# Mutating a minibinder against ribonuclease P protein component 3

The target is ribonuclease P protein component 3 from a Thorarchaeota archaeon.

Target sequence: MVTDLYVHATETNVDLFAQMASALGIDTIAAPSPQDADPVRYLDRVKIVRRVDLRGKIISALKTQTLQNRRCAVILAVPLRGVNTANWAAEDPRIDLLTVTSTNREHQLKTTTAHLAADGDTALEIPLRPLVINRGLDRSLILKAFREAVSVALSAGMQVVISSHARHPLEMRSGPAIEFVGTILELDRKYCRDAMRWADNRISRNEQRLDPDFIAPGLEVVRRGVHR

Starting binder: NSKDDIKEYMKIQMKEMIFDAVKLLKEILEDIKELLKNNKKFSKEDKKIFKKIEKEIEEQIEEMMKEFEDFEEFFEFFQ

The two are predicted to dock like this:
């Protein structure tokens, strides 16, 4: 199972992303969608799940956004922007991803955050798009920053995942391409394949929260659907 | 869906995936080589890191090209 945890699809181009995913052998993509859209959709046999990236740095506002989205989003992500918000996100069981967003030293993954994330089963997300669209010195510095973040995550036992962050279908990359990039981030090819399995399992787990009968992991309404 | 049609589709998709991966890594390698030529802005530690990355990318490109070569040889046995 090959999963791309972020494509910047819109309702006008999601079909093109699904067609490219199919051509690349990608089974599942996560993308933003309107809040009233079905959080799980299928186009061209490609599974599309709703992803929300939380905005801002104020923890109370981030908690409010989390509550608003817990029943209508499959993937919740928080960009790495400072240690306080990163630590909160790493500890909240509803947050799935901490995303590397810049080369700014203030936005780098800290060792303490990585340990919290390892315990909280929150993954570090490395976006491919910055490596694809940048060139020269900027691309090389981005690569260096990504390697540093991966090193911190791995030393703490934090899961690492790679996603395209594609804004156009041509920016999407196949599983083998992701494995190759992963090796230059010091992730072996098996790790990269296992990370896609982690992503698929996380999506499946989070889909349970969308079921109106969901109470807690391992609990369900015994008399659900008396009349359907 | 005959077995032959499915095998041909998979061969085409595999070839495109390998080519796409090699193209991206060659672009990254080119940037690093240019960076190392103009190395006034980097510490000894940074240069060592980029040299290590350069070598790793070259090795990965060679590995992928070997996989591509083996894939082409497999096709020849079934022509």
């Amino acid at each position: 199972m090959v999963t791309d945890l972020y494509v910047h699809a819109t309702e006008t181009n999601v079909d093109l992303f699904a067609q490219m995913a199919s051509a690349l052998g990608i089974d599942t993509i996560a993308a933003p969608s309107p809040q009233d859209a079905d959080p799980v959709r299928y186009l061209d046999r490609v599974k599309i799940v709703r992803r929300v990236d939380l905005r801002g740095k104020i923890i109370s506002a981030l908690k409010t956004q989390t509550l608003q989205n817990r029943r209508c989003a499959v993937i919740l992500a928080v960009p790495l922007r400072g240690v306080n918000t990163a630590n909160w996100a790493a500890e909240d069981p509803r947050i799935d991803l901490l995303t590397v967003t810049s080369t700014n030293r203030e936005h780098q993954l800290k060792t303490t955050t990585a340990h919290l994330a390892a315990d909280g089963d929150t993954a570090l997300e490395i976006p491919l798009r910055p490596l694809v669209i940048n060139r020269g010195l900027d691309r090389s510095l981005i690569l260096k920053a990504f390697r540093e973040a991966v090193s911190v995550a791995l030393s703490a036992g934090m899961q690492v995942v790679i996603s395209s962050h594609a804004r156009h279908p041509l920016e999407m990359r196949s599983g083998p391409a992701i494995e190759f990039v992963g090796t230059i981030l010091e992730l072996d090819r098996k790790y990269c394949r296992d990370a896609m399995r982690w992503a698929d399992n996380r999506i499946s787990r989070n889909e349970q929260r969308l079921d109106p009968d969901f109470i807690a992991p391992g609990l369900e309404v015994v008399r659900r659907g008396v009349h359907r | 869906n005959s077995k032959d049609d499915i095998k041909e589709y998979m061969k085409i998709q595999m070839k495109e995936m390998i080519f796409d991966a090699v193209k991206l890594l060659k672009e990254i390698l080119e940037d690093i080589k240019e960076l190392l030529k103009n190395n006034k802005k980097f510490s000894k530690e940074d240069k060592k890191i980029f040299k290590k990355i350069e070598k790793e990318i070259e090795e990965q490109i060679e590995e992928m090209m070997k996989e591509f070569e083996d894939f082409e040889e497999f096709f020849e046995f079934f022509q």

Every structure here is computed, and every binding outcome is inferred from those structures rather than measured.

## Trial 1: E56K

E56, in the binder's second helix, forms a salt bridge with target R147 but lies near the negative E186. How does reversing its charge affect the design?

Prediction: The design ranks better and becomes the baseline. K56 rests against target T183. Relieving repulsion from E186 may outweigh losing the salt bridge.

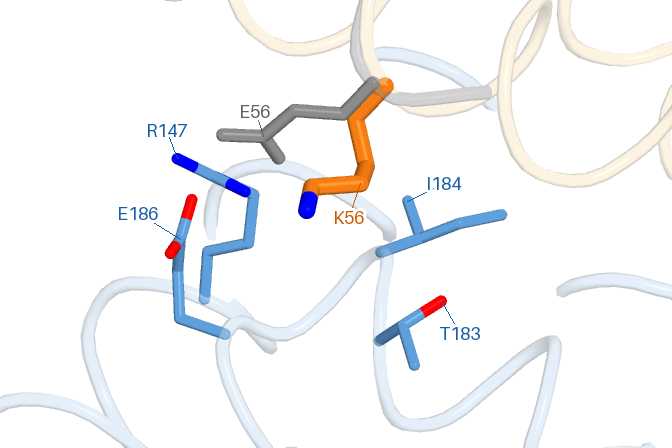
E56K with target R147, T183, I184 and E186; close-ups show old side chains in gray, new ones in orange and target residues in blue. In every panel, a dashed line is a polar contact in that particular model; the discussion ignores those that don't recur across predictions.

## Trial 2: L35Q

L35, in the binder's first helix, grazes target L137 and S140. What happens with a polar glutamine?

Prediction: The ranking hardly moves, so the baseline stays. Q35 brushes the same residues and G136, suggesting that this light contact does not require a hydrophobic side chain.

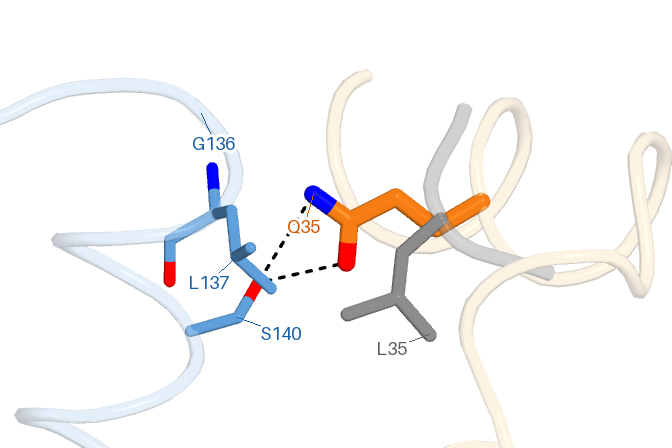
L35Q with target G136, L137 and S140.

## Trial 3: M64I

The binder's M64, in the second helix, lies against target F180. How does a branched isoleucine compare?

Prediction: It ranks about the same and is not kept. I64 still meets F180, although binder E63 loses contact with that ring. Either hydrophobic side chain seems to serve.

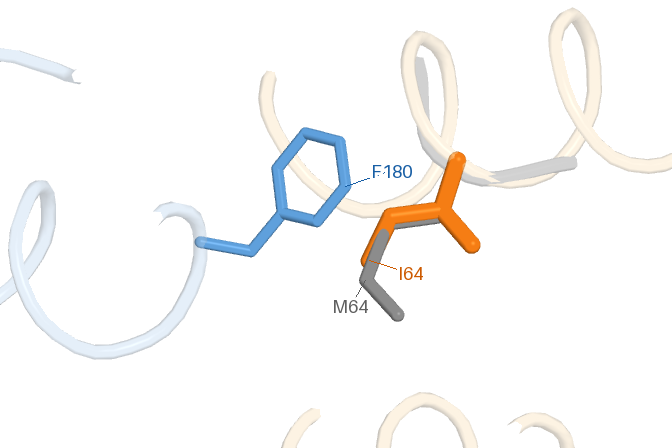
M64I with target F180.

## Trial 4: L25F, Q60E and M64Q

Binder L25, in the first helix, touches target I184. Q60 and M64, in the second, touch F180, and Q60 also contacts and hydrogen-bonds to T183. What follows from changing all three?

Prediction: The variant is a poorer predicted binder and is dropped. The model cannot place it reliably. Extra bulk, charge or polarity could each disturb this largely hydrophobic patch, but their effects cannot be separated.

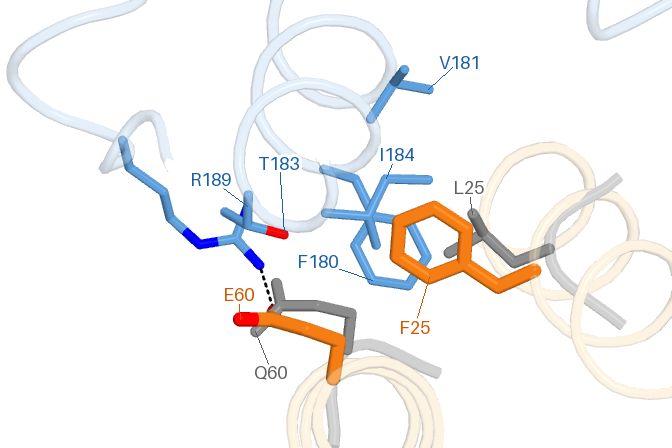
Q60E and L25F with target F180, V181, T183, I184 and R189.

## Trial 5: M17Q and D20N

In the binder's first helix, M17 contacts target L24, while D20 now only skims R173. How do two amides fare?

Prediction: This is a better predicted binder and the new baseline. Q17 touches target L24, R173 and S174 and hydrogen-bonds to the backbone of M172 and S174. N20 makes no lasting contact, while binder Y9 and M10 reach target A23. An amide that satisfies exposed loop backbone is a plausible cause, though neither mutation is tried alone.

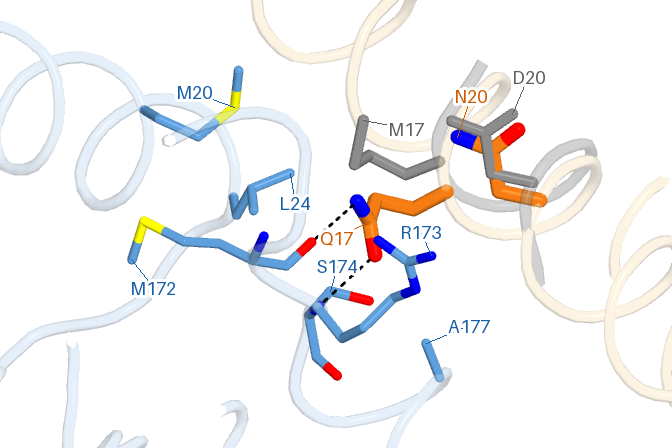
M17Q and D20N with target L24, M172, R173 and S174.

## Trial 6: D46H and K66R

In the binder's second helix, D46 forms a salt bridge with target K144, and K66 has no regular partner on the target. What does this pair of mutations do?

Prediction: By the model, binding is less likely, and both are discarded. H46 only grazes K144, and R66 remains unengaged. Binder M14 gains contact with target P176, while F42 leaves L137. The lost salt bridge is the likeliest cause.

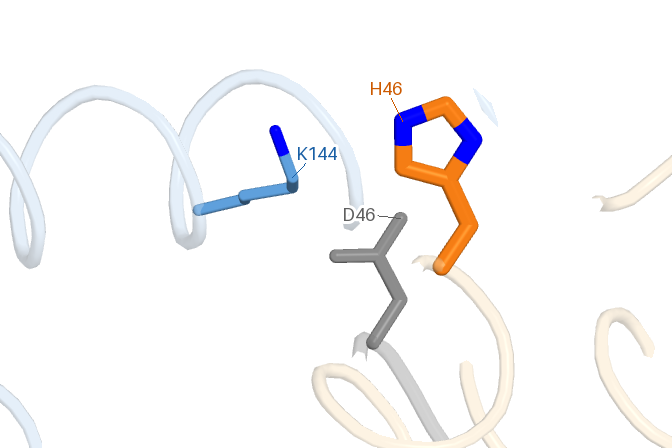
D46H with target K144.

## Trial 7: L35F and I49A

Binder L35 lightly touches target L137 and S140, while I49, in the second helix, makes no consistent target contact. What if the first grows and the second shrinks?

Prediction: The design ranks far worse and is rejected. No dependable binding arrangement emerges. The ring may crowd the interface, or alanine may weaken the binder's own packing, but neither is isolated.

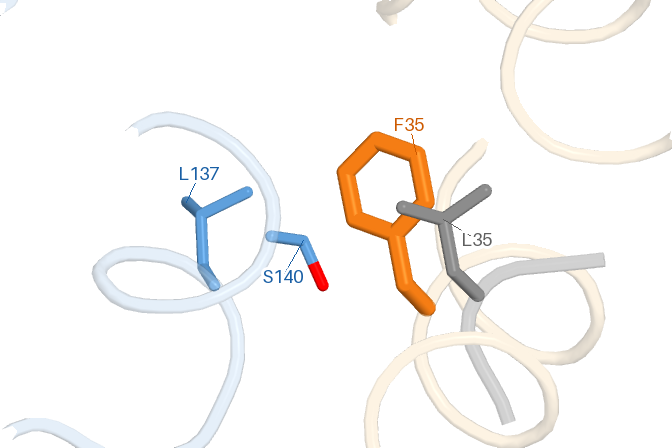
L35F with target L137 and S140.

## Trial 8: M10F and F42Q

M10, in the binder's first helix, touches target A23. F42, in the binder's loop, contacts target L137 and L141. How does the design respond to both mutations?

Prediction: It is about as likely to bind, by the model, and the baseline is unchanged. F10 just brushes A23, as Q42 does L137. Both original contacts appear dispensable, unless opposing effects cancel.

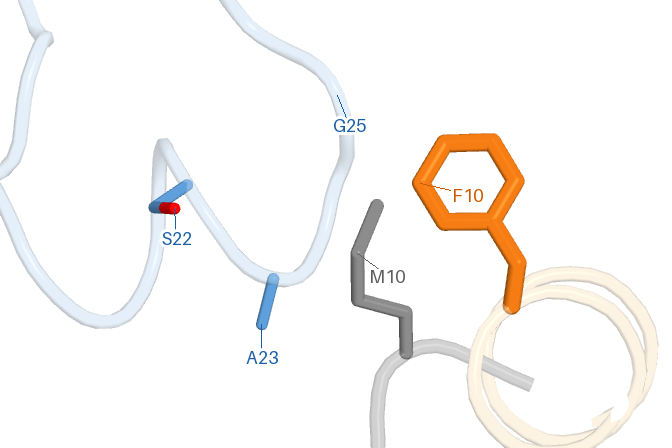
M10F with target S22, A23 and G25.

## Trial 9: D46H

Binder D46 pairs with target K144. What does histidine do without K66R?

Prediction: Alone, it makes a poorer predicted binder and is not kept. H46 scarcely reaches K144. Binder E27 gains a salt bridge with target R135, and M10 loses A23. A mostly neutral histidine probably cannot replace aspartate's attraction to lysine.

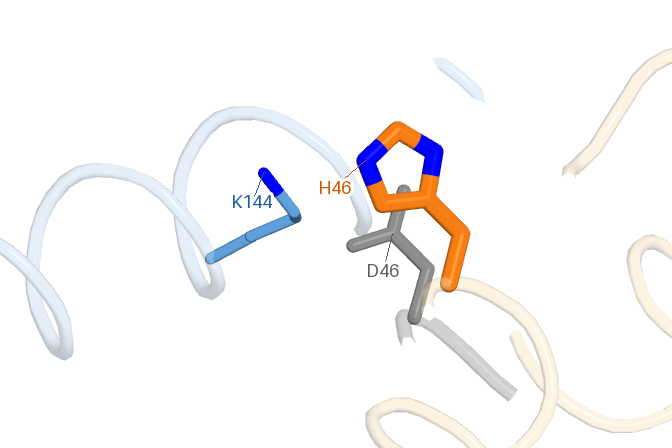
D46H with target K144.

## Trial 10: M14I

M14, in the binder's first helix, makes only glancing contact with target L24. How does isoleucine fare here?

Prediction: The model finds binding far less likely, so M14 stays. I14 grazes target A23, and binder Q17 loses its contact and backbone hydrogen bond with S174. Branching close to the helix backbone may shift how Q17 meets the target loop.

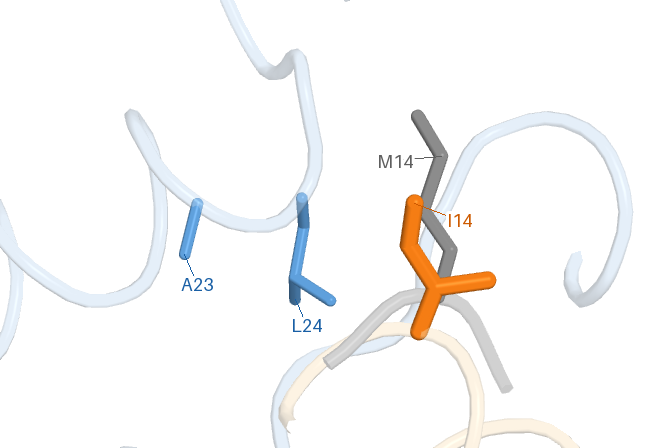
M14I with target A23 and L24.

## Trial 11: Q13K, M64I and M65E

Binder Q13, in the first helix, touches target A23. In the second, M64 touches F180 and M65 has no stable target contact. What is their combined effect?

Prediction: The trio ranks better and is carried forward. K13 skims target A23 and L24, I64 retains F180, and E65 stays unengaged. Binder A21 gains contact with F180, while E67 loses it and M10 leaves A23. M64I alone made little difference earlier, and these contacts do not clearly explain the gain.

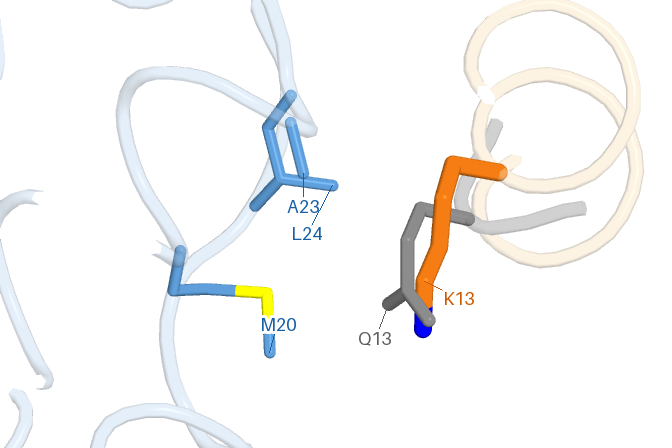
Q13K with target M20, A23 and L24.

## Trial 12: L35Q

In the current baseline, binder L35 sits against target L137. How does glutamine compare in this setting?

Prediction: The ranking is essentially level, and leucine remains. Q35 also rests on L137, so its similar size may be enough for this contact.

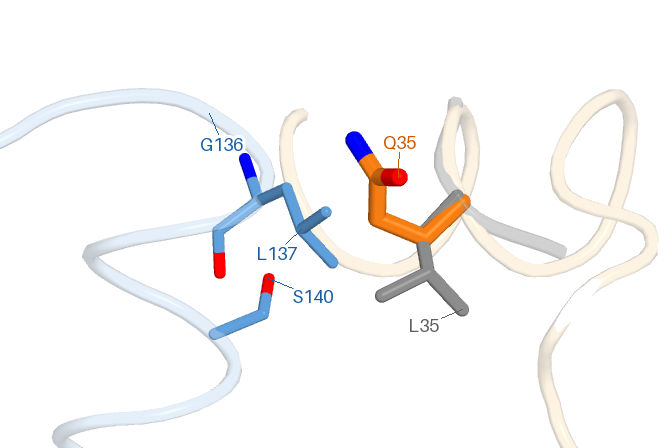
L35Q with target G136, L137 and S140.

## Trial 13: E27D

E27, in the binder's first helix, forms salt bridges with target R135 and R139. What happens when the acid is shortened?

Prediction: The variant is a comparable predicted binder and is not adopted. D27 only brushes R139, and binder L35 loses target L137. These salt bridges may add little, perhaps because water competes for the charges.

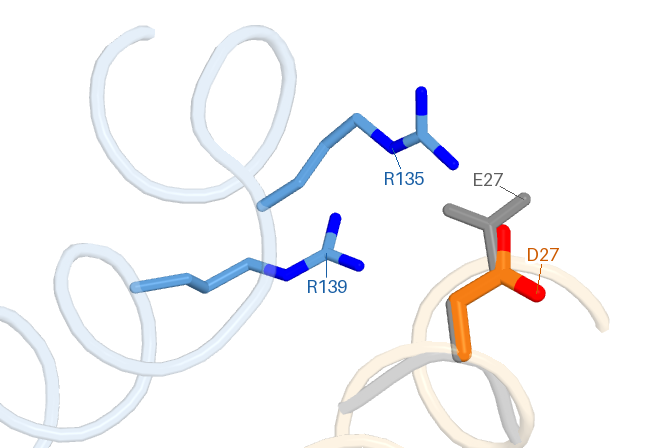
E27D with target R135 and R139.

## Trial 14: D46H

Binder D46 still bridges to target K144. How does histidine fare on the updated baseline?

Prediction: It ranks worse, and aspartate is retained. H46 again makes only marginal contact with K144, supporting the inference that this charge pair matters.

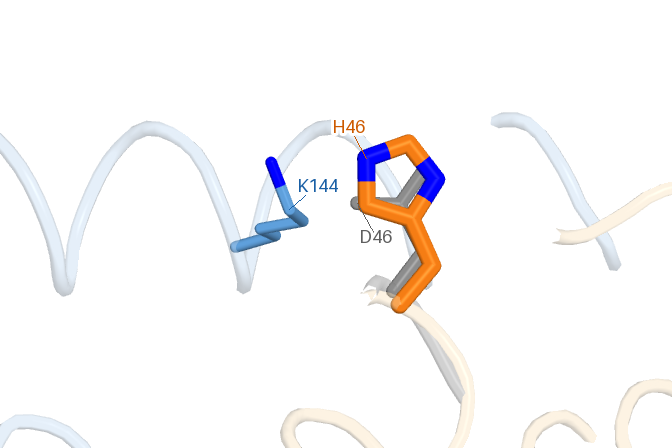
D46H with target K144.

## Trial 15: Q17W

Binder Q17 contacts target L24, R173 and S174 and hydrogen-bonds to the M172 and S174 backbone. What does a large aromatic side chain do here?

Prediction: The result is a much poorer predicted binder, which is discarded. W17 touches L24 and hydrogen-bonds to the backbone of target A23, but gives up the loop. Binder Y9, L35 and I49 also lose their respective contacts with A23, L137 and K144. The bulky ring probably displaces the binder, as the slimmer methionine and glutamine need not.

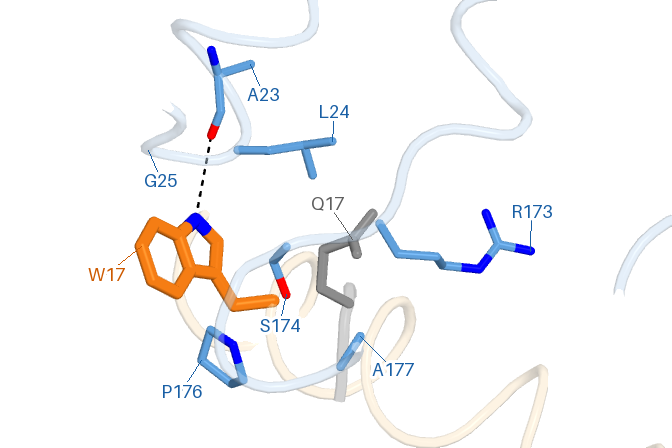
Q17W with target A23, L24, R173 and S174.

## Trial 16: I28L, F42L and E63I

Binder I28, in the first helix, touches target R139, and loop residue F42 touches L137. E63, in the second helix, has no persistent target contact. How do these three mutations fare together?

Prediction: Binding is more likely, by the model, and this becomes the baseline. L28 reaches target L143 as well as R139, while neither L42 nor I63 holds a target contact. Leucine may fill the space at position 28 better, but the credit cannot be assigned to one mutation.

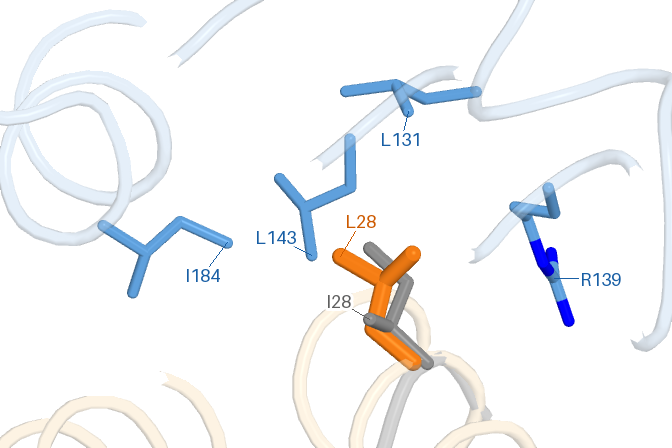
I28L with target L131, R139, L143 and I184.

## Trial 17: F50L

F50, in the binder's second helix, lies against target S140 and K144. What happens with leucine?

Prediction: The design ranks far worse, so F50 stays. The model no longer settles on a trustworthy placement. The broad ring may cover lysine's hydrocarbon stretch and support the binder's fold in ways leucine cannot.

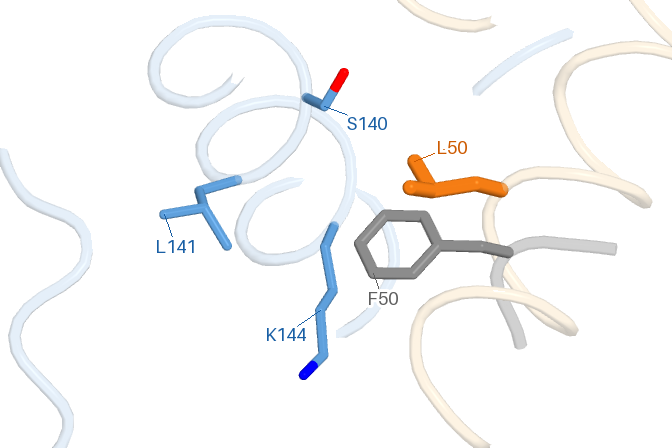
F50L with target S140, L141 and K144.

## What this target wants from a binder

The best design comes from trial 16 and carries Q13K, M17Q, D20N, I28L, F42L, E56K, E63I, M64I and M65E. It ranks far better than the start, with a confidently predicted interface.

Final binder: NSKDDIKEYMKIKMKEQIFNAVKLLKELLEDIKELLKNNKKLSKEDKKIFKKIEKKIEEQIEIIEKEFEDFEEFFEFFQ

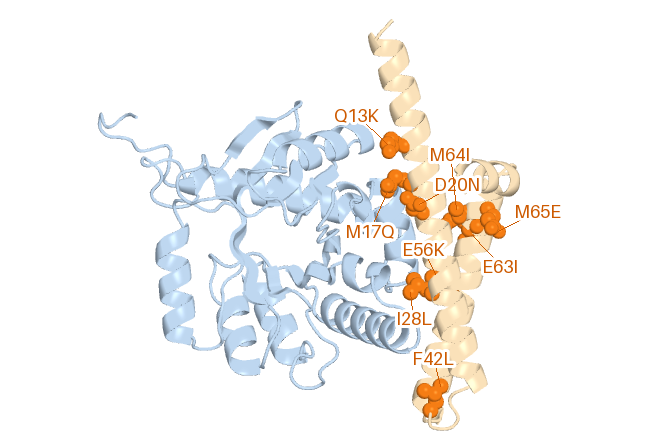
The final complex, with the target pale blue, the binder pale orange and side chains that differ from the start as orange spheres.

The predictions favor a hydrophobic face spread over both helices. Binder I18, A21 and I64 meet target F180, L25 and I57 meet I184, L28 and I53 meet L143, and L24 meets V132. Many of these positions are never varied, so their roles rest on modelled contacts alone.

Around that face, the predictions favor glutamine at binder position 17 for the target's M172–S174 loop, with methionine nearby at 14. Target K144 is best served by an acid at 46 and an aromatic ring at 50. Near target E186, lysine is preferred to glutamate at 56. Binder Q60 hydrogen-bonds to target T183, while D31 and E67 pair with R139 and R189. Binder positions 27, 35 and 64 tolerate some change, as 10 and 42 appear to.

The predictions argue against isoleucine at 14, tryptophan at 17, histidine at 46 and leucine at 50. They also disfavor L35F with I49A, and L25F with Q60E and M64Q, though only as combinations.